Target, an N-acetylmuramoyl-L-alanine amidase domain-containing protein from bacteria: MRKINKIIVHCSDSDIEAHQDISVIDYWHRERGFAMVGYHYFITWDGTIQKGRDLERVGAHCVGQNADSIGICLGGRHKFTKVQFTTLKALLFDLITRFNLRTTDVYPHNHFDKNKTCPNFDLDKI

Starting design, a 92-residue minibinder: NKEKRTIEDAADVIQNAAEEVKESGSLDAVYSKAVMKDIKDVVAYFRKEFPNASKSLLDKLEDSIVKVIKKVLKEGLPLRKELIKEFKKAFN

Here is the predicted structure of the unmutated complex.
């Protein structure tokens, strides 16, 4: 198992209901040339967790941070549901416990990419 | 197989970084802290996953990846194909 030091939270940048499915993200990433979706988890508007890459695999979701991070993507751009945030918090608690992390090891994507607003919500307020 | 998956996952990391270099409009962005960290991390990942690979070829791989990114972006070549070609050299 690779060393996990942080969790990075993203959004899909789409408020289209049909895009609430990791298979669409997988299609977008494969069209860019990736072998598959670059995230480890996707959380749909109804709070369903969909698995991307296995945790043992390096992701492709945050330049400079991929080797030791888990990537979680919430479906949405400006529209997010309460159940998405409830599911995200439960998933984060599980991963923090599993990998002996701290809550301060969870970052929004724009922490590392100052030119972006991703994930378009405040992790501290959910 | 594990070798193919490891190579493809590494290629995804480097491709994502190269796209940021392209968007910046400057080939010198390949030397940024974030891009170089991904490159170094890919080499470290290969050392871990392929302990029997040539040490001397892995020692050169960081520089080879930098050169491939710069060449591909300058000449408009297919990045993923060129990256996988370079990765496979380390395992011969």
């Amino acid at each position: 198992m690779r060393k996990i030091n942080k969790i990075i939270v993203h959004c899909s940048d789409s408020d289209i209901e049909a895009h609430q499915d990791i298979s669409v993200i997988d299609y977008w990433h494969r069209e860019r040339g990736f072998a598959m979706v670059g995230y480890h988890y996707f959380i749909t508007w109804d709070g369903t967790i969909q698995k991307g890459r296995d945790l043992e695999r390096v992701g492709a979701h945050c330049v400079g941070q991929n080797a030791d991070s888990i990537g979680i993507c919430l479906g949405g751009r400006h529209k997010f549901t309460k159940v998405q945030f409830t599911t995200l918090k439960a998933l984060l608690f599980d991963l923090i416990t599993r990998f002996n992390l701290r809550t301060t090891d969870v970052y929004p994507h724009n922490h590392f990419d100052k030119n972006k607003t991703c994930p378009n919500f405040d992790l501290d307020k959910i | 197989n594990k070798e193919k998956r490891t190579i493809e996952d590494a290629a995804d990391v480097i491709q994502n970084a190269a796209e940021e270099v392209k968007e910046s409009g400057s080939l010198d962005a390949v030397y940024s802290k974030a891009v170089m960290k991904d490159i170094k991390d890919v080499v470290a990942y290969f050392r871990k996953e392929f302990p029997n690979a040539s040490k001397s070829l892995l020692d050169k791989l960081e520089d080879s990846i930098v050169k491939v990114i710069k060449k591909v972006l300058k000449e408009g070549l297919p990045l993923r194909k060129e990256l996988i070609k370079e990765f496979k050299k380390a395992f011969n």

The site on the target consisted mostly of loops. It included the stretch from helical Arg32 to Ala35, the basic pair Arg53 and Arg57, and a run from Val58 to Ala67. The binder laid helix 1 across all three, set helix 3 beside the last, and reached target Gly33 with Arg80 of helix 5. Nothing was measured at the bench; all structures and effects on binding were predictions from a model.

## Mutant 1

Per the model, binding after swapping aspartate 9 to tyrosine, alanine 34 to aspartate and arginine 80 to glutamate fell far below that of the starting design, the initial running best. On helix 1, Tyr9 lay against target Met36, Arg53 and Arg57 and hydrogen-bonded to Arg57, but gave up the salt bridges to both arginines. Binder Asp34 brought a charge beside the target's nonpolar Val63, and Glu80 lost the hydrogen bond to the target's Gly33 backbone. Any of these could have contributed.

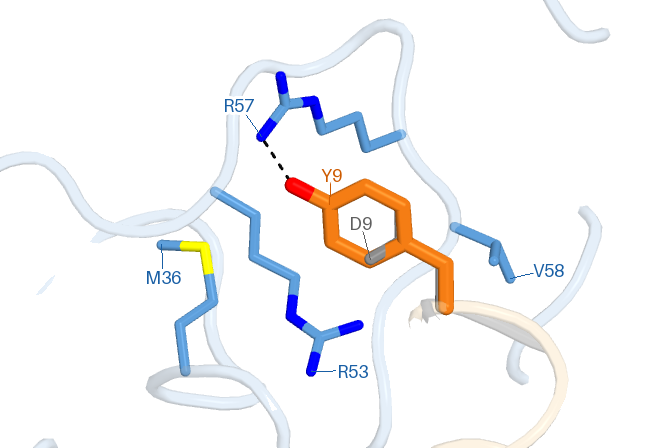
Aspartate 9 to tyrosine near target Met36, Arg53 and Arg57, with the old side chain gray, the new one orange and target residues blue. These views use one predicted model apiece and draw its polar contacts as dashes; the description keeps to bonds found in a majority of the models.

## Mutant 2

Grafting aspartate 12 to glutamate onto the running best greatly loosened its predicted grip. On helix 1, Asp12 had rested against target Phe34, formed a salt bridge with Arg53 and hydrogen-bonded to the Ala35 backbone. The mutant could not be placed reliably. Since glutamate kept the charge, its extra methylene probably spoiled a closely spaced fit.

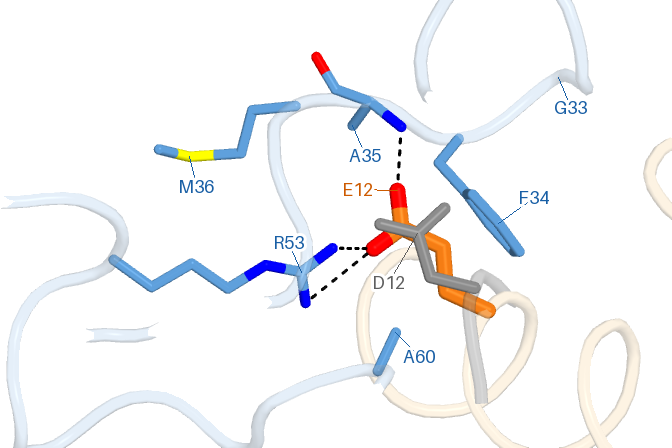
Aspartate 12 to glutamate among target Phe34, Ala35 and Arg53.

## Mutant 3

With glutamate 19 to serine, computed binding came out much weaker than for the running best. Glu19, further along helix 1, had formed a salt bridge with target Arg32. The mutant's position on the target was uncertain, but a short, neutral serine presumably could not replace that pairing.

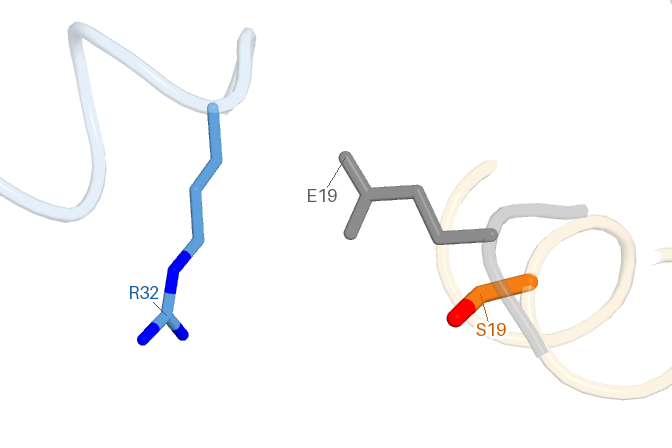
Glutamate 19 to serine beside target Arg32.

## Mutant 4

Introducing glutamate 8 to proline, aspartate 9 to asparagine and alanine 17 to arginine sharply decreased predicted affinity. No dependable complex emerged, and each swap offered a possible cause. Proline could have disturbed helix 1 near target Ala35, asparagine removed the charge facing target Arg53 and Arg57, and arginine added bulk where alanine had met target Val63.

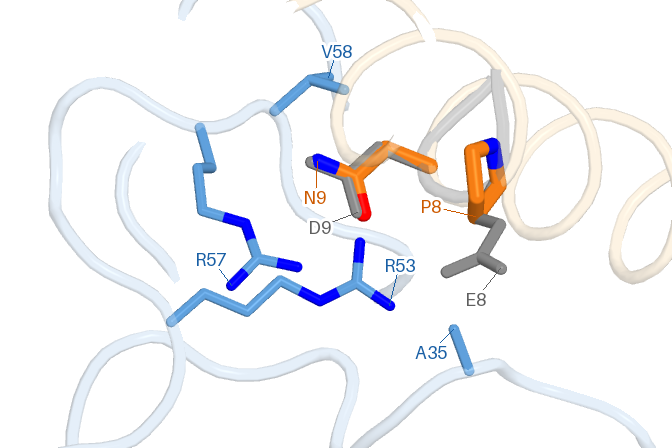
Aspartate 9 to asparagine and glutamate 8 to proline, overlaid on the earlier design's pose near target Ala35, Arg53 and Arg57.

## Mutant 5

When arginine 5 to glutamate, aspartate 12 to glutamate and alanine 17 to isoleucine were introduced, the modelled verdict was severe impairment. Binder Arg5 had paired with target Glu56, and Ala17 had touched target Val63, but the new contacts could not be read with confidence. Glu12 alone had already caused a large drop, so little could be learned about its companions.

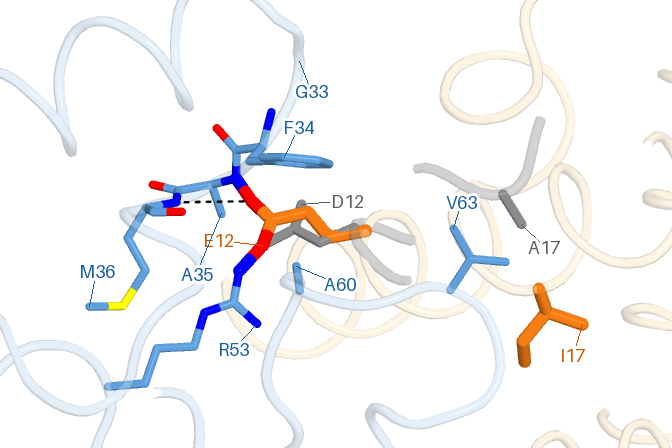
Aspartate 12 to glutamate and alanine 17 to isoleucine near target Phe34, Arg53 and Val63.

## Mutant 6

Introducing arginine 80 to glycine kept predicted affinity about level with the running best. The hydrogen bond and packing at target Gly33 disappeared, as did a few contacts elsewhere. Arg80 therefore seemed dispensable, perhaps because an exposed hydrogen bond from a flexible side chain gains little over one to water. The binder retained it.

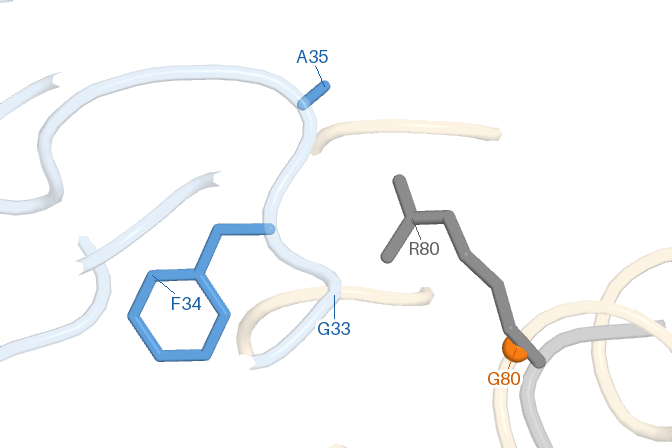
Arginine 80 to glycine beside target Gly33, Phe34 and Ala35.

## Mutant 7

Per the model, binding after swapping glutamate 8 to asparagine, aspartate 12 to glutamate and glutamate 19 to serine moved steeply downward. No trustworthy arrangement was found. The last two swaps, facing target Arg53 and Arg32, had each been damaging alone, which left the effect of Asn8 unknown.

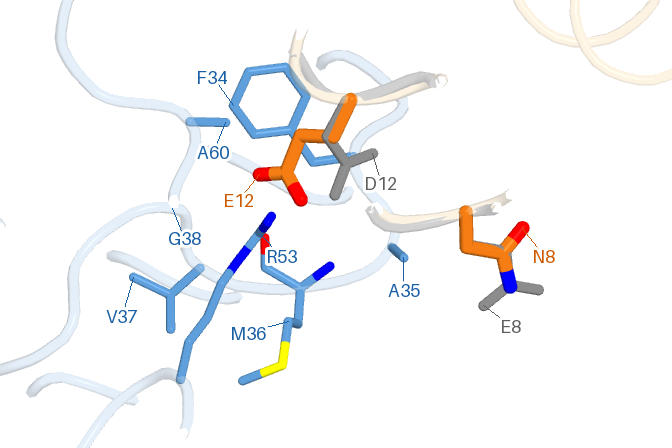
Aspartate 12 to glutamate and glutamate 8 to asparagine, overlaid on the earlier design's pose near target Phe34, Ala35 and Arg53.

## Mutant 8

Grafting glutamate 20 to glutamine onto the running best improved its predicted grip. On helix 1, Glu20 had leaned on target Val63 while sitting close to the negative Asp113. Glutamine, similar in size but neutral, kept the Val63 contact, so relief of repulsion was the likely gain. Binder Ala17 and Tyr45 lost their contacts with target Val63 and Val58, respectively. This mutant became the running best.

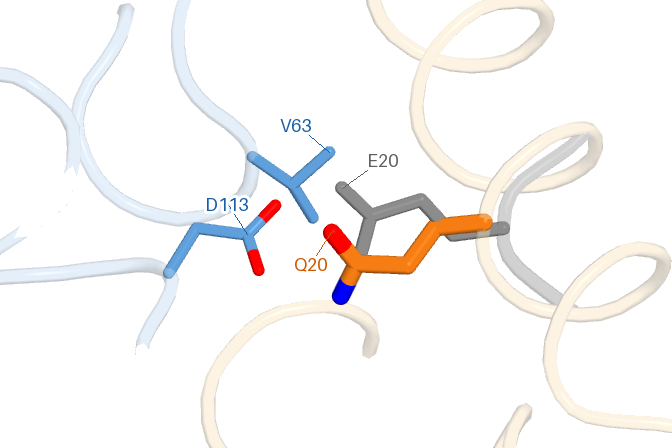
Glutamate 20 to glutamine beside target Val63 and Asp113.

## Mutant 9

With aspartate 12 to glutamine, expected binding came out far weaker than for the new running best. The model could not settle on a complex. Glutamine shared glutamate's extra length and also lacked the charge to pair with target Arg53, consistent with a need for a short acid.

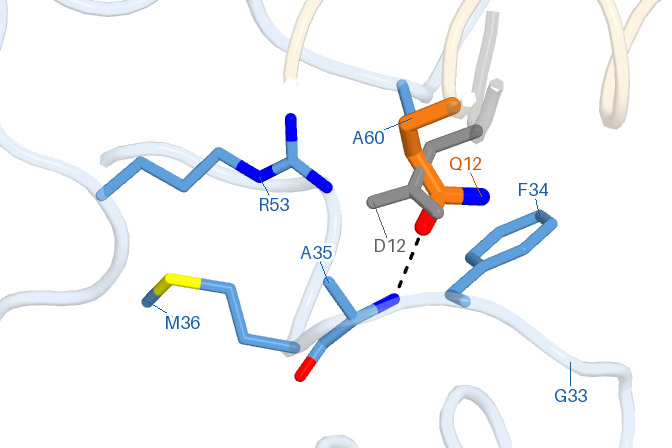
Aspartate 12 to glutamine among target Phe34, Ala35 and Arg53.

## Mutant 10

Introducing arginine 5 to glutamine, asparagine 16 to glutamine and alanine 29 to valine increased predicted affinity. Asn16, on helix 1, had hydrogen-bonded to target Arg32 and touched Phe34. The longer Gln16 instead nestled along target Ala60 to Val63, hydrogen-bonding to Asn66 and the backbones of His61 and Cys62. An amide suits such a loop because it can both donate and accept hydrogen bonds.

Binder Gln5 still touched target Arg57, now without like-charge repulsion, while Val29 on helix 2 made no lasting target contact. Binder Asp38 lost its hydrogen bond to target Asn66. The new Gln16 network was a plausible source of the gain, but no swap was tested alone. All three were carried forward in the running best.

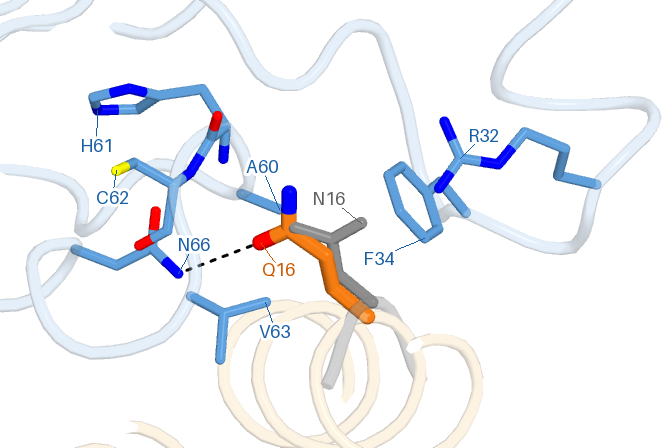
Asparagine 16 to glutamine among target Arg32, His61, Cys62 and Asn66.

## Mutant 11

When glutamine 5 to methionine, glutamate 8 to arginine and glutamine 16 to proline were introduced, the computed verdict was heavy impairment. Binder Pro16 touched target Phe34 and Ala60 but made none of glutamine's hydrogen bonds, and may have strained helix 1. Met5 lost contact with target Arg57, while Arg8 placed a positive charge near it. Binder Asp9 also lost its salt bridge to target Arg53.

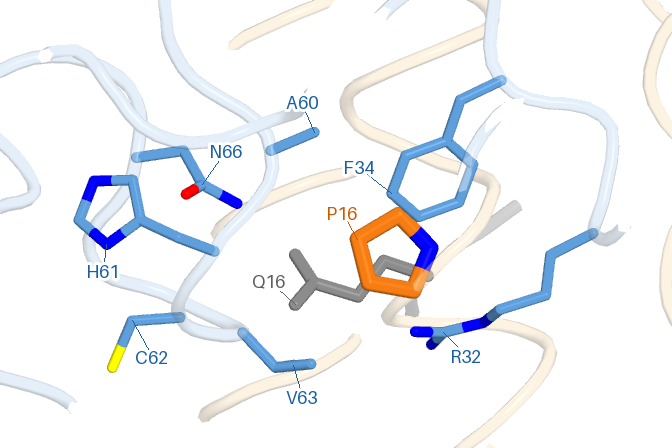
Glutamine 16 to proline near target Phe34, Ala60, His61 and Cys62.

## Mutant 12

Introducing glutamine 5 to lysine, glutamine 16 to aspartate and arginine 80 to glutamate greatly lowered predicted affinity. Binder Asp16 gained a salt bridge with target Arg32 but abandoned the hydrogen bonds to His61, Cys62 and Asn66. Lys5 restored positive charge beside target Arg57, and Glu80 only grazed target Gly33. The new salt bridge apparently could not offset the combined losses.

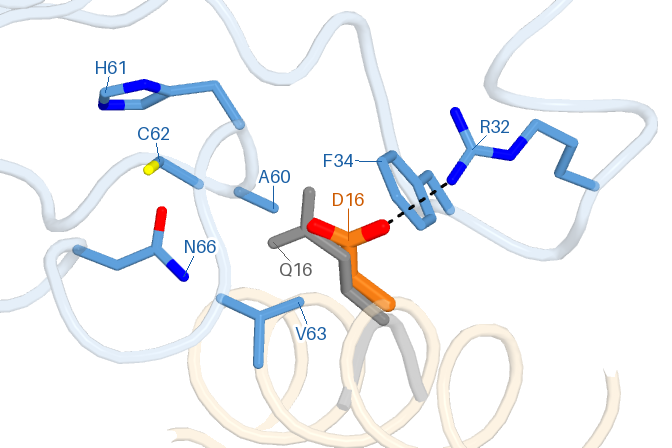
Glutamine 16 to aspartate among target Arg32, His61, Cys62 and Asn66.

## Mutant 13

Per the model, binding after swapping valine 35 to leucine moved downward from the running best. On helix 3, Val35 had just brushed target Val63, whereas leucine made no consistent target contact. Binder Gln16 lost its hold on target Cys62, and Val13 slipped off target Val58. The larger side chain may have shifted the binder's helices, though the contacts did not establish how.

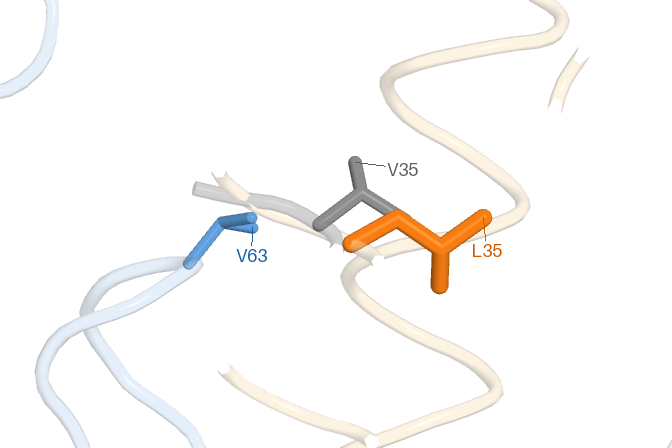
Valine 35 to leucine near target Val63.

## Mutant 14

Grafting glutamine 15 to histidine, phenylalanine 50 to leucine and lysine 67 to serine onto the running best left its predicted grip essentially unchanged. Binder His15 preserved the hydrogen bond to the target's Arg32 backbone and the contact with Phe34, and also touched Gly33, so it appeared to do glutamine's job. Binder positions 50, in a loop, and 67, on helix 4, had no persistent target contact before or after. None of the swaps was kept.

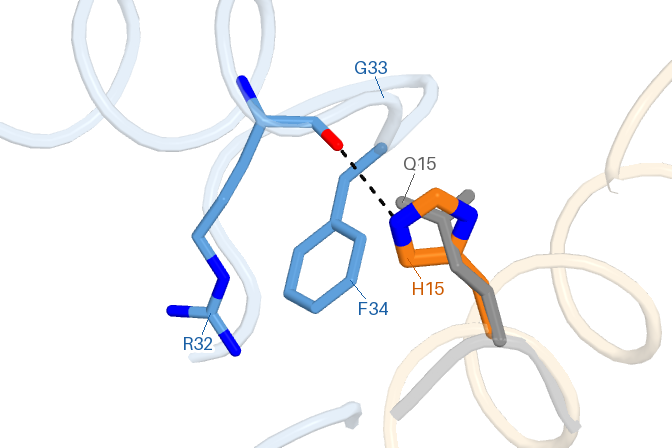
Glutamine 15 to histidine beside target Arg32, Gly33 and Phe34.

## Mutant 15

With aspartate 12 to valine, modelled binding came out much weaker than for the running best. Valine sat against target Phe34 and Ala60, but had no polar group for Arg53 or the Ala35 backbone. Binder Gln16 also let go of target Cys62. Compact size alone seemed insufficient at position 12.

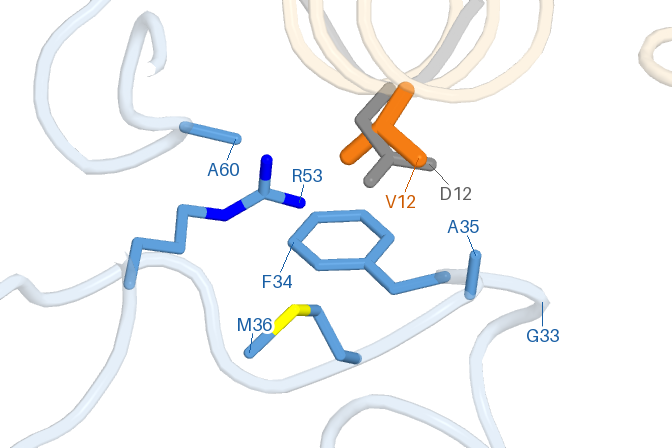
Aspartate 12 to valine among target Phe34, Ala35, Arg53 and Ala60.

## Mutant 16

Introducing glutamate 19 to asparagine, lysine 37 to glutamine and aspartate 38 to glycine strongly decreased predicted affinity. Binder Asn19 traded the salt bridge with target Arg32 for a hydrogen bond to its backbone. On helix 3, Lys37 and Asp38 had both hydrogen-bonded to the target's Gly64 backbone; Gln37 scarcely reached that residue, and Gly38 lost steady contact altogether. Two parts of the interface were disturbed at once, so the cost could not be divided.

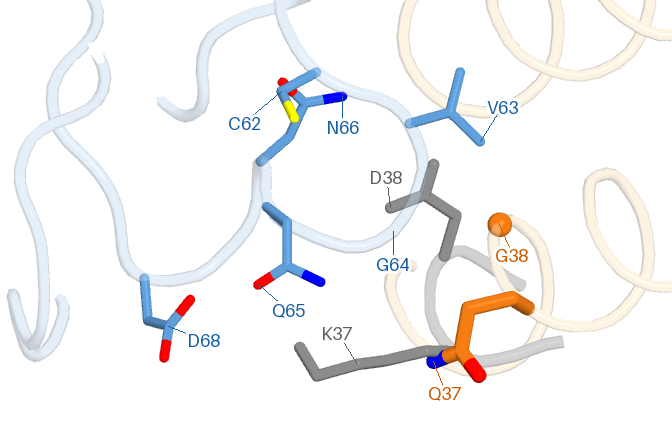
Aspartate 38 to glycine and lysine 37 to glutamine near target Val63, Gly64 and Asn66.

## Mutant 17

When aspartate 12 to methionine, aspartate 38 to methionine and arginine 80 to glutamine were introduced, the predicted verdict was major impairment. The binder's placement was unreliable. The methionines removed carboxylates that had engaged target Arg53, Ala35 and Gly64. Earlier single swaps made position 12 a likely cause, without clearing the other two.

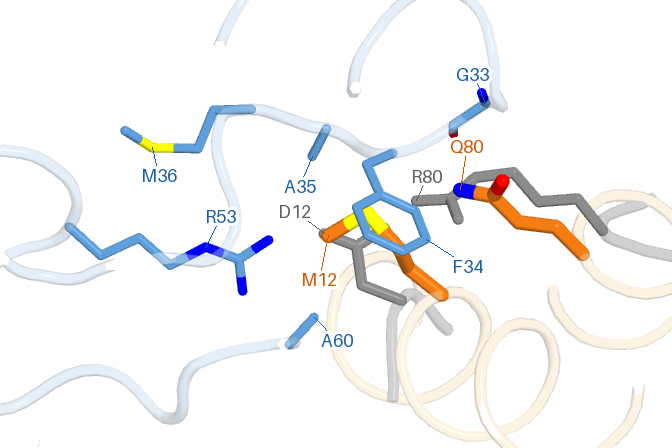
Aspartate 12 to methionine and arginine 80 to glutamine, overlaid on the earlier design's pose near target Gly33, Ala35 and Arg53.

## The overall best and what the target favored

Mutant 10 was the best design, with a confidently modelled interface and stronger predicted binding than the start. It carried Gln5, Gln16, Gln20 and Val29.

Final sequence: NKEKQTIEDAADVIQQAAEQVKESGSLDVVYSKAVMKDIKDVVAYFRKEFPNASKSLLDKLEDSIVKVIKKVLKEGLPLRKELIKEFKKAFN

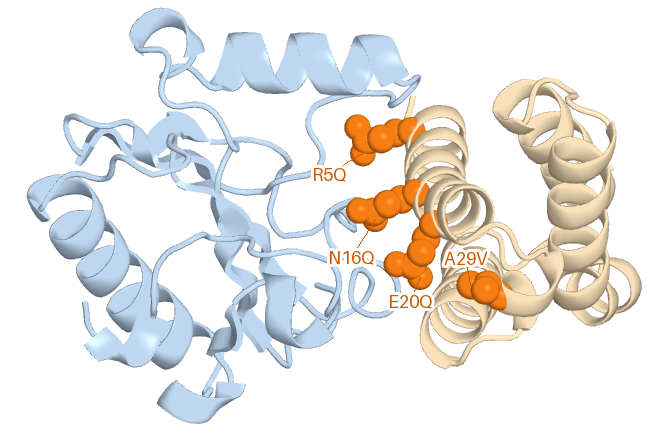
The final complex, with the target pale blue, the binder pale orange and side chains that differ from the start as orange spheres.

The predictions favored a binder whose helix 1 met the target's arginines with well-placed acids. The clearest needs were aspartate at position 12, for target Arg53 and the Ala35 backbone, and glutamate at 19, for target Arg32. Neutral glutamine was preferred over glutamate at 20, near target Asp113.

Combined swaps gave less certain support to binder Asp9 facing target Arg53 and Arg57, Gln16 reaching the target's His61 to Asn66 loop, a neutral residue at 5, and Lys37 and Asp38 holding the target's Gly64 backbone. Binder position 15 accepted histidine, and position 80 tolerated glycine.

The predictions argued against lengthening or neutralizing binder Asp12, removing the charge at 19, and enlarging Val35 to leucine. More tentatively, they disfavored prolines in helix 1 and positive side chains beside target Arg57.